# A nanobody against a MarR-type protein from Sphingomonadales

The binder covers a mostly helical surface of an HTH marR-type domain-containing protein from Sphingomonadales, where hydrophobic side chains lie among charged ones. Every structure here is computed, and every effect on binding is a model's judgement of the interface rather than a measurement.

Target: MEKKDDSQVASDQVEILVDLLKVATKIGRPMRDGVADPEDVSVTELRILLALGGEGALAGIDLAELMAMQPMNVSRALNSLEALGLVELTDNENNRRRKPYQLSKAGRTKFKKMNERMSEVATFVFGKLNQSELRQVDKILRKIEGRLNEWESPPELQHVPRA

Starting nanobody: QVQLQESGGGLVQPGGSLRLSCAASGDDIDLMIMGWYRQAPGHQRELVAVKGLNDVTSYTESVKGRFTISRDNARKMVYLQMNSLKPEDTAVYYCNARRPWFRRGLSGEYEYWGQGTQVTVSS

Here is the predicted structure of the unmutated complex.
Amino acid sequence: MEKKDDSQVASDQVEILVDLLKVATKIGRPMRDGVADPEDVSVTELRILLALGGEGALAGIDLAELMAMQPMNVSRALNSLEALGLVELTDNENNRRRKPYQLSKAGRTKFKKMNERMSEVATFVFGKLNQSELRQVDKILRKIEGRLNEWESPPELQHVPRA
Amino acid sequence: QVQLQESGGGLVQPGGSLRLSCAASGDDIDLMIMGWYRQAPGHQRELVAVKGLNDVTSYTESVKGRFTISRDNARKMVYLQMNSLKPEDTAVYYCNARRPWFRRGLSGEYEYWGQGTQVTVSS
């Protein structure tokens, strides 16, 4: 196996990055068609329900950070979910600005059903991978996520326009 | 906050049976993946059985066919039926609860352990 130079390694990394973005985009359709739509929720609402079921009660600002979304979009989705009776504010009278939301009883039922549907989607998406490959994908994704958590927006990078 | 309390351990002869119970208290128990782990002296804690949402179960190979995990969400109980016990099953058994989509991020404490119950299999 020949050793690649730094320029070729960087080119390979860009190709893999693009492929990762493409895969993430393509997974959206099975998640919408197989999970969100059958449960009559939007994709944003689905993500909030998953976060509350998986993390427990969270304030809207914490949800926005977890999901890397604008607070206004999260607030709008929380209002919709509350109107549907799927989420509710916790009884924390001492912190009005940061009251956590939790799943209501109906929301918990919906979360369990969504988890069942997600298992079906995951079986399809990963169905051609063997157990060793699944473990490697998990390991690689954990490494990438860990590196992404170290991202800081230095001033020079904040000025790089998207072409 | 989740608390777990195991019971049902004891001394049993090879070939015997025991049923372990785990009483859970706290929020969102019905949304958790529940499991049993064990740790023998000088060994790392290892998975024995896990019961997820929607009837998903998994067992370590050495206990398949002998152990059965079950849960009762209404009573917040998790059980491990252990049959055909062998001396190598001797260990402290721990109940475990964790949230699905367990993250190293915002939630902080999202995995919980009981104090353990001793199971000893000896002739």

Residues are numbered sequentially along each chain, without an antibody scheme. At the start, CDR1 meets target R108, F111 and K112, CDR2 lies near target N115, and CDR3 reaches target G54, E55 and M118. Each trial changes the binder and is compared with the working design, the best so far.

## 1. W101Y and F102Y

W101Y and F102Y, both in CDR3, bring a predicted gain and enter the working design. Y101 keeps the tryptophan's packing on target F111 and M118, adds L50, and hydrogen bonds to N115. Y102 packs on target A51, G54 and L66, whereas the phenylalanine had no stable contact. Tyrosine's ring and hydroxyl plausibly suit this partly polar surface, though either change could be responsible.

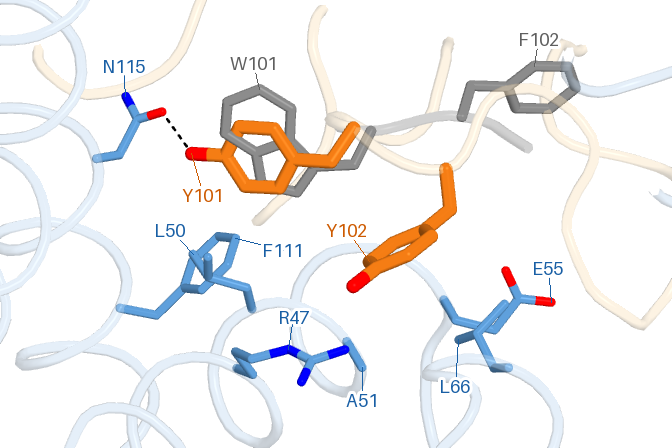
W101Y and F102Y near target L50, A51, F111 and N115, with old side chains gray, new ones orange and target residues blue. Here and below, any dashes link polar atoms that lie close in one sampled model; some don't hold up in repeat predictions, and the text doesn't count them.

## 2. L31W, Y102D, G105R and Y110F

Combining L31W in CDR1 with Y102D, G105R and Y110F in CDR3 gives a large predicted loss. The model cannot place this variant reliably. Binder L31 had packed against target R108, F111 and K112, where tryptophan may be too bulky, and aspartate removes the ring that lay on target A51 and L66.

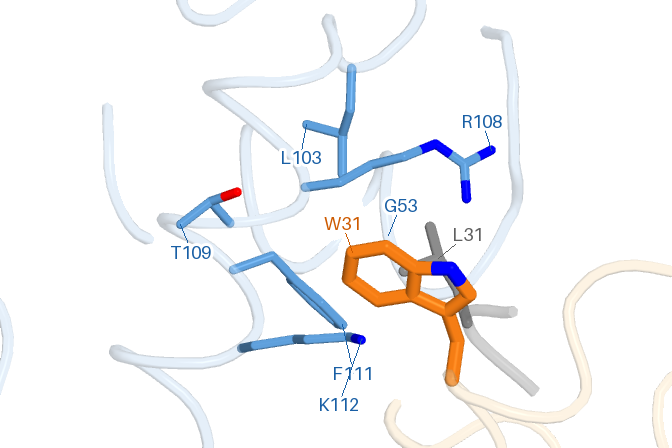
L31W beside target R108, F111 and K112.

## 3. R104E, L106I, S107T and E109R

The CDR3 changes R104E, L106I, S107T and E109R yield a predicted gain and are kept. The contacts do not readily explain it. None of the new residues touches the target consistently, and position 106 gives up a backbone hydrogen bond to target E55 and packing on D62 and L66. Elsewhere, binder N54 gains packing on target E116.

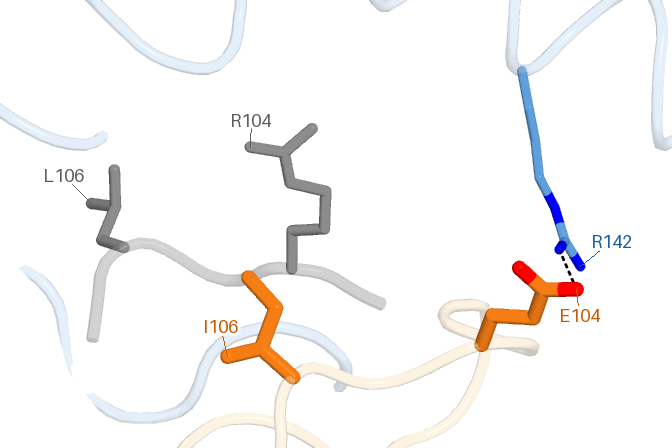
L106I and R104E with target R142, the old binder overlaid on the new pose.

## 4. P100G and I106P

A predicted loss follows from P100G with I106P in CDR3. Binder P100 had packed on target G54 and F111, while glycine makes only a backbone hydrogen bond to G54. P106 picks up target L66, and Y102 trades packing on target G54 for a backbone hydrogen bond to E55. Binder N54 loses its bond to target N115. Glycine may loosen the loop, but the two changes are not separated.

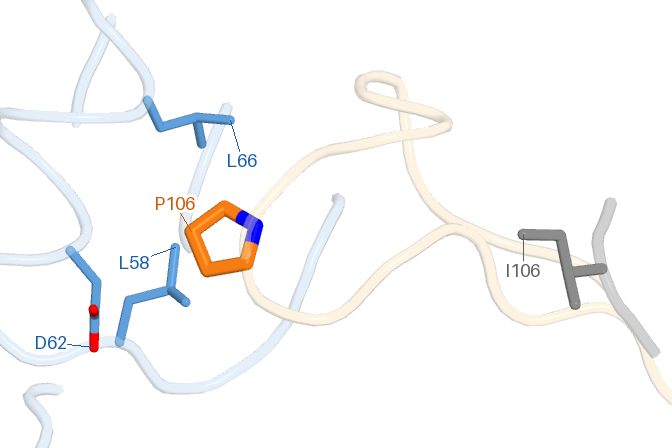
I106P near target L58, D62 and L66, the old binder overlaid on the new pose.

## 5. R103Q and I106P

Pairing R103Q with I106P produces a large predicted loss, with no trustworthy pose. Binder R103, in CDR3, forms a salt bridge with target D138 in the working design, despite the like charge of target R142 nearby. Neutral glutamine cannot replace that bridge, which may be part of the cost.

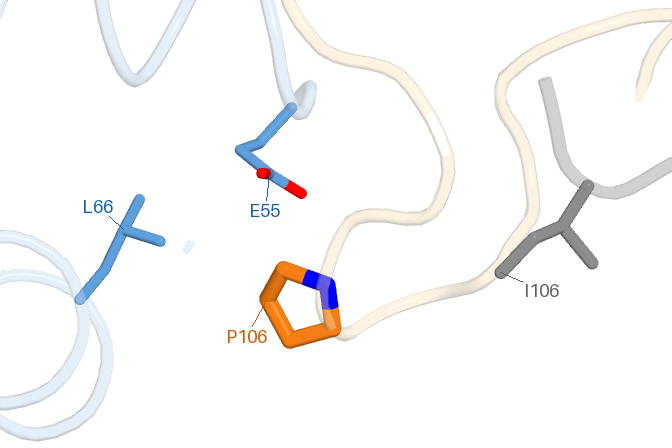
I106P near target E55 and L66, the variant overlaid on the earlier pose.

## 6. N54D, Y101L, R103K and E104D

With N54D in CDR2 and Y101L, R103K and E104D in CDR3, the predicted loss is large. Binder N54 had hydrogen bonded to target N115 and the K112 backbone. Aspartate, lacking a side-chain donor, only grazes target E116 and S119. L101 holds target L50 and F111 but loses M118 and the N115 bond. K103 still pairs with target D138, so that bridge alone is not enough.

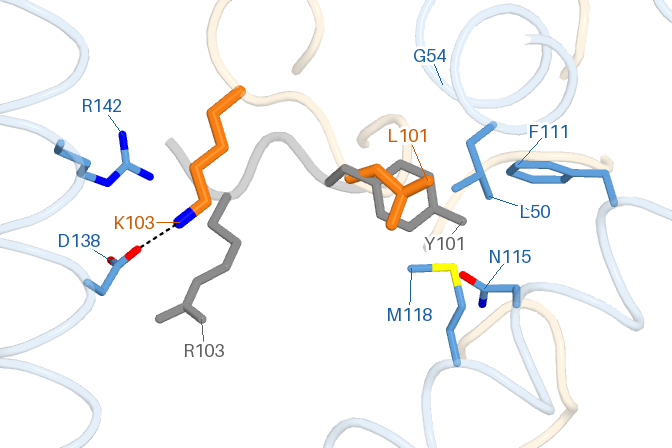
Y101L and R103K with target L50, F111, N115, D138 and R142.

## 7. D28E, D30S, Y101I and R103K

D28E and D30S in CDR1, together with Y101I and R103K, lead to a large predicted loss. No dependable pose emerges. Binder D28 had formed a salt bridge with target R108, and D30 with both R108 and K112. Serine removes one of those charges, while isoleucine lacks the ring and hydroxyl of Y101. Either could matter.

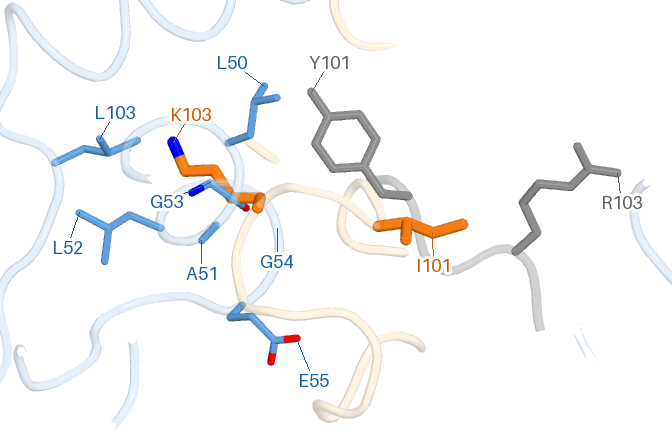
Y101I and R103K with target L50, G54 and E55, the variant overlaid on the earlier pose.

## 8. D30E and L31W

Two neighbouring CDR1 changes, D30E and L31W, cause a large predicted loss and leave the placement uncertain. The charge is preserved, but both side chains grow. This suggests limited room against target R108, F111 and K112, consistent with the earlier L31W variant.

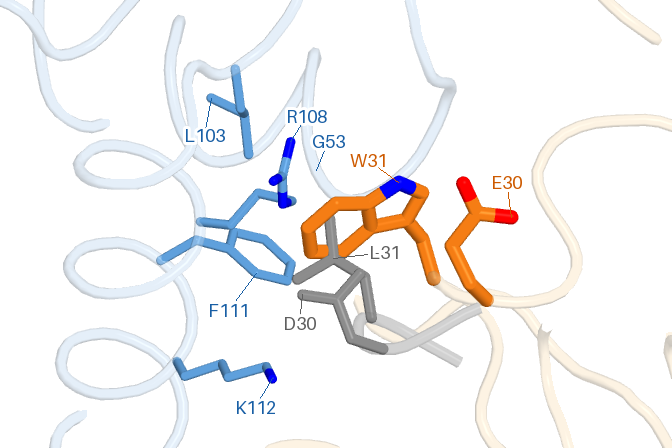
L31W and D30E against target R108, F111 and K112.

## 9. D28Y, N54V, R103E and E104R

The set D28Y, N54V, R103E and E104R comes out as a large predicted loss. Y28 packs on target G56 and R108 without the salt bridge, and V54 retains only packing on target E116. E103 leaves target D138 for L66, while R104 sits near the like-charged target R142. Binder Y101 also loses target F111 and N115. A new bond from binder R99 to the target G54 backbone apparently cannot compensate.

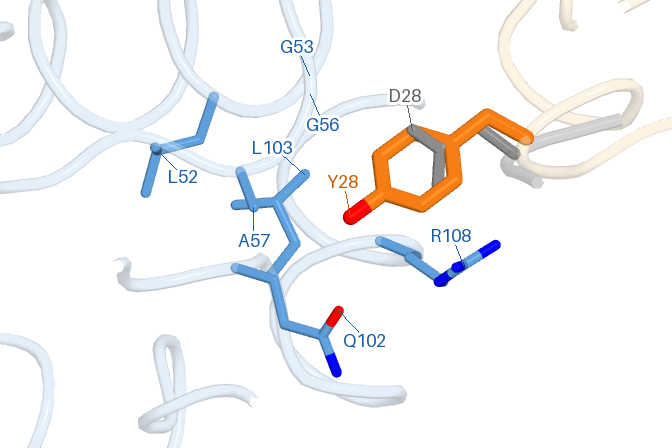
D28Y near target G56 and R108.

## 10. D30S, L53F, Y101L and R103M

D30S, L53F, Y101L and R103M together register a large predicted loss, and the model finds no convincing pose. The changes remove charges that paired with target R108, K112 and D138, along with the hydroxyl at binder 101. They also enlarge CDR2's L53, which had packed on target F111 and N115. No single cause can be picked out.

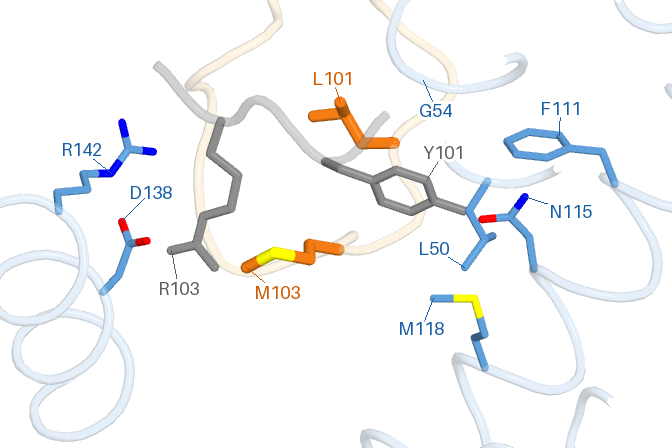
Y101L and R103M with target F111, N115, D138 and R142.

## 11. L31W, N54Y, Y101F and E104Q

For L31W, N54Y, Y101F and E104Q, the result is a large predicted loss. Without a reliable pose, only the old contacts offer clues. Binder N54 and Y101 both hydrogen bonded to target N115, and here one becomes much bulkier while the other loses its hydroxyl. L31W again confounds the reading.

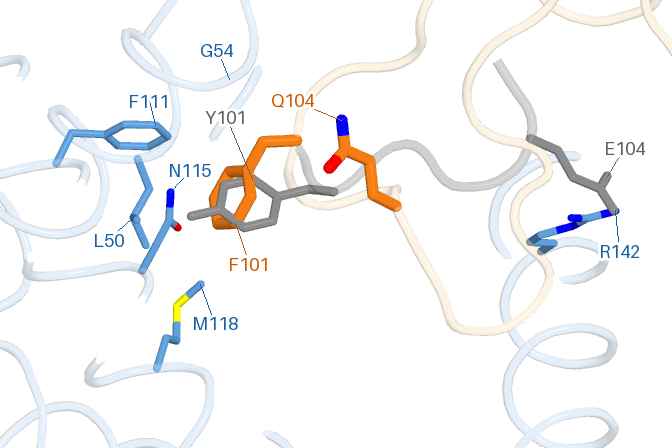
Y101F and E104Q with target F111, N115, M118 and R142.

## 12. T57D and P100G

T57D in CDR2 with P100G makes for a large predicted loss, and the binder's position becomes doubtful. Binder T57 had no lasting contact, so suspicion falls on removing the proline that lay against target G54 and F111. An indirect effect of the added charge remains possible.

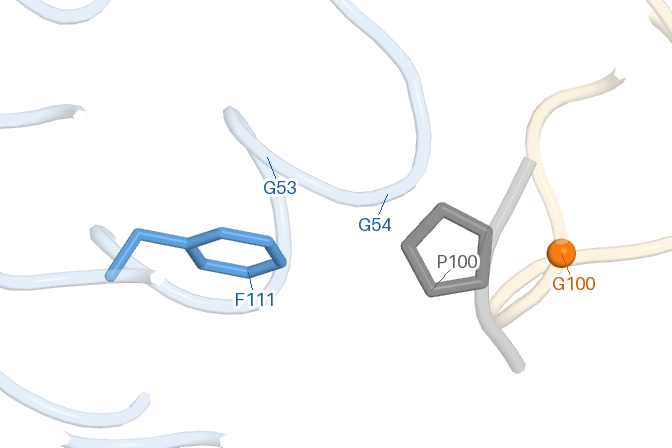
P100G beside target G53, G54 and F111.

## 13. P100G and R103Q

Putting P100G and R103Q together results in a large predicted loss. G100 only brushes target G54, and Q103 exchanges the salt bridge with target D138 for a hydrogen bond to R142. Binder Y101 gains packing on target N115, but N54 loses its bond there. As in trial 4, altering the proline coincides with a disturbance in CDR2.

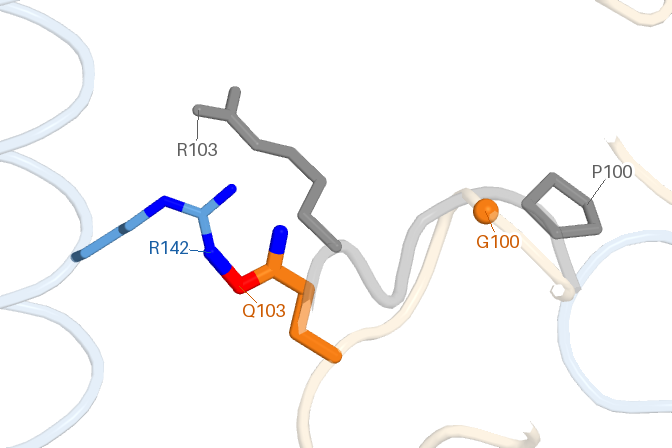
R103Q and P100G with target R142, the old binder overlaid on the new pose.

## 14. R99K and Y101G

R99K and Y101G in CDR3 incur a large predicted loss. K99 keeps the arginine's packing on target G54 but drops E55. G101 makes no consistent contact, giving up target L50, F111, M118 and N115, which is probably the greater cost. Binder P100 shifts from target G54 to N115, and binder N54 loses its N115 bond.

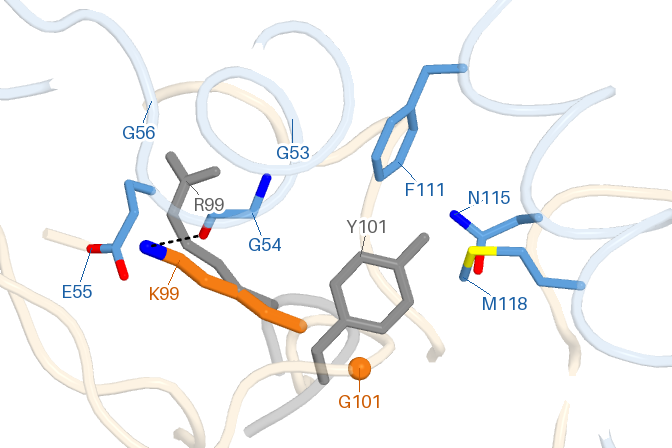
R99K and Y101G near target G54, E55, F111 and M118.

## 15. P100T and Y101S

P100T with Y101S amounts to a predicted loss. T100 sits only loosely against target G54, F111 and N115. S101 packs on target G54 and bonds to its backbone, abandoning the tyrosine's hydrophobic contacts. Binder N54 loses its bond to target N115, and Y102 its packing on target G54. A hydroxyl without the ring seems a poor substitute.

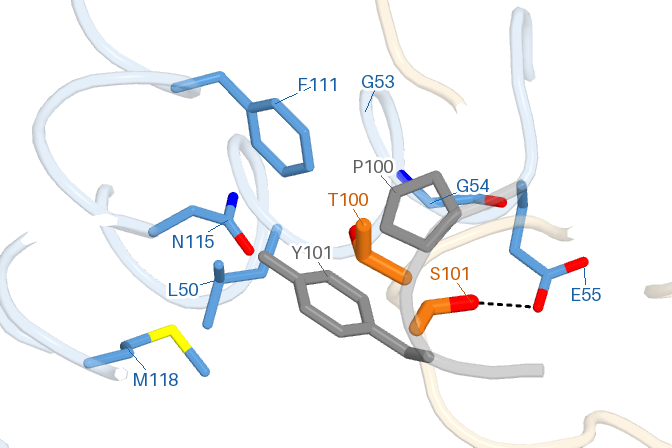
Y101S and P100T near target L50, G54, F111 and N115.

## 16. V56G and I106P

V56G in CDR2 and I106P deliver a predicted gain, and both join the working design. Binder position 56 has no regular contact before or after. P106 packs on target E55 and L58, and binder T107 gains hydrogen bonds to the side chain and backbone of E55. Proline may shape the loop favorably when P100 and R103 are intact, as they were not together in trials 4 and 5. V56G could also contribute indirectly.

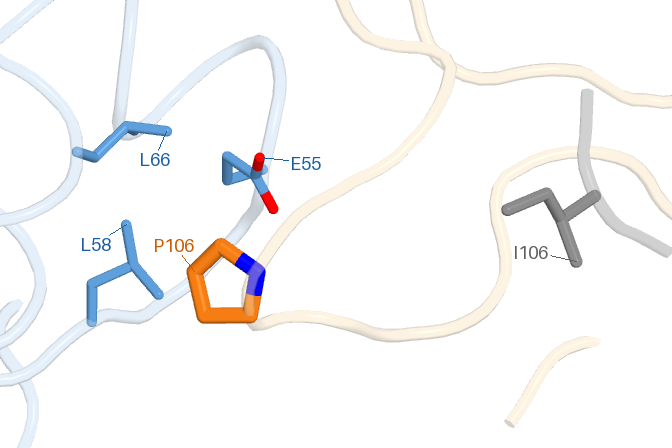
I106P with target E55, L58 and L66, the old binder overlaid on the new pose.

## What the target wants from a binder

The best design comes from trial 16, with a confidently modelled interface and a large predicted gain over the start. It carries V56G, W101Y, F102Y, R104E, L106P, S107T and E109R.

Final nanobody: QVQLQESGGGLVQPGGSLRLSCAASGDDIDLMIMGWYRQAPGHQRELVAVKGLNDGTSYTESVKGRFTISRDNARKMVYLQMNSLKPEDTAVYYCNARRPYYREGPTGRYEYWGQGTQVTVSS

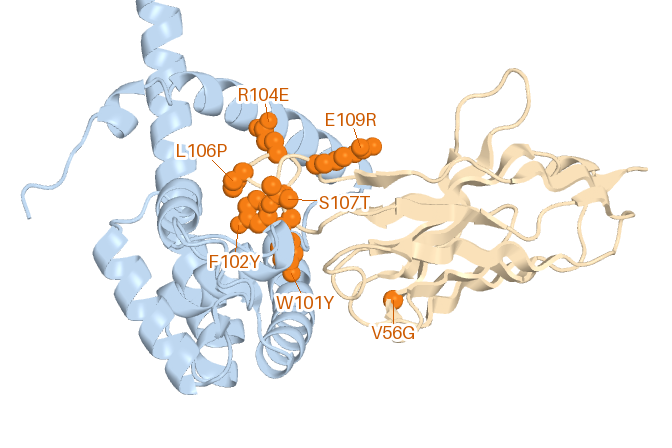
The final complex, with the target pale blue, the binder pale orange and side chains that differ from the start as orange spheres.

The predictions favor tyrosine at binder 101, covering target L50, F111 and M118 while bonding to N115, and another at 102 against target A51, G54, E55 and L66. Binder P100 rests on target G54, and the leucines at 31 and 53 pack on target F111.

Around this core, they favor short acids at binder 28 and 30 for target R108 and K112, asparagine at 54 for target N115 and the K112 backbone, and arginine at 103 for target D138. Binder R99, P106, T107 and Y110 gather around target E55, and binder E104 hydrogen bonds to target N149.

The predictions disfavor tryptophan at binder 31, replacing P100, small or aliphatic residues at 101, and removing the paired charges. Every trial combines changes, so these preferences describe patterns rather than isolated effects.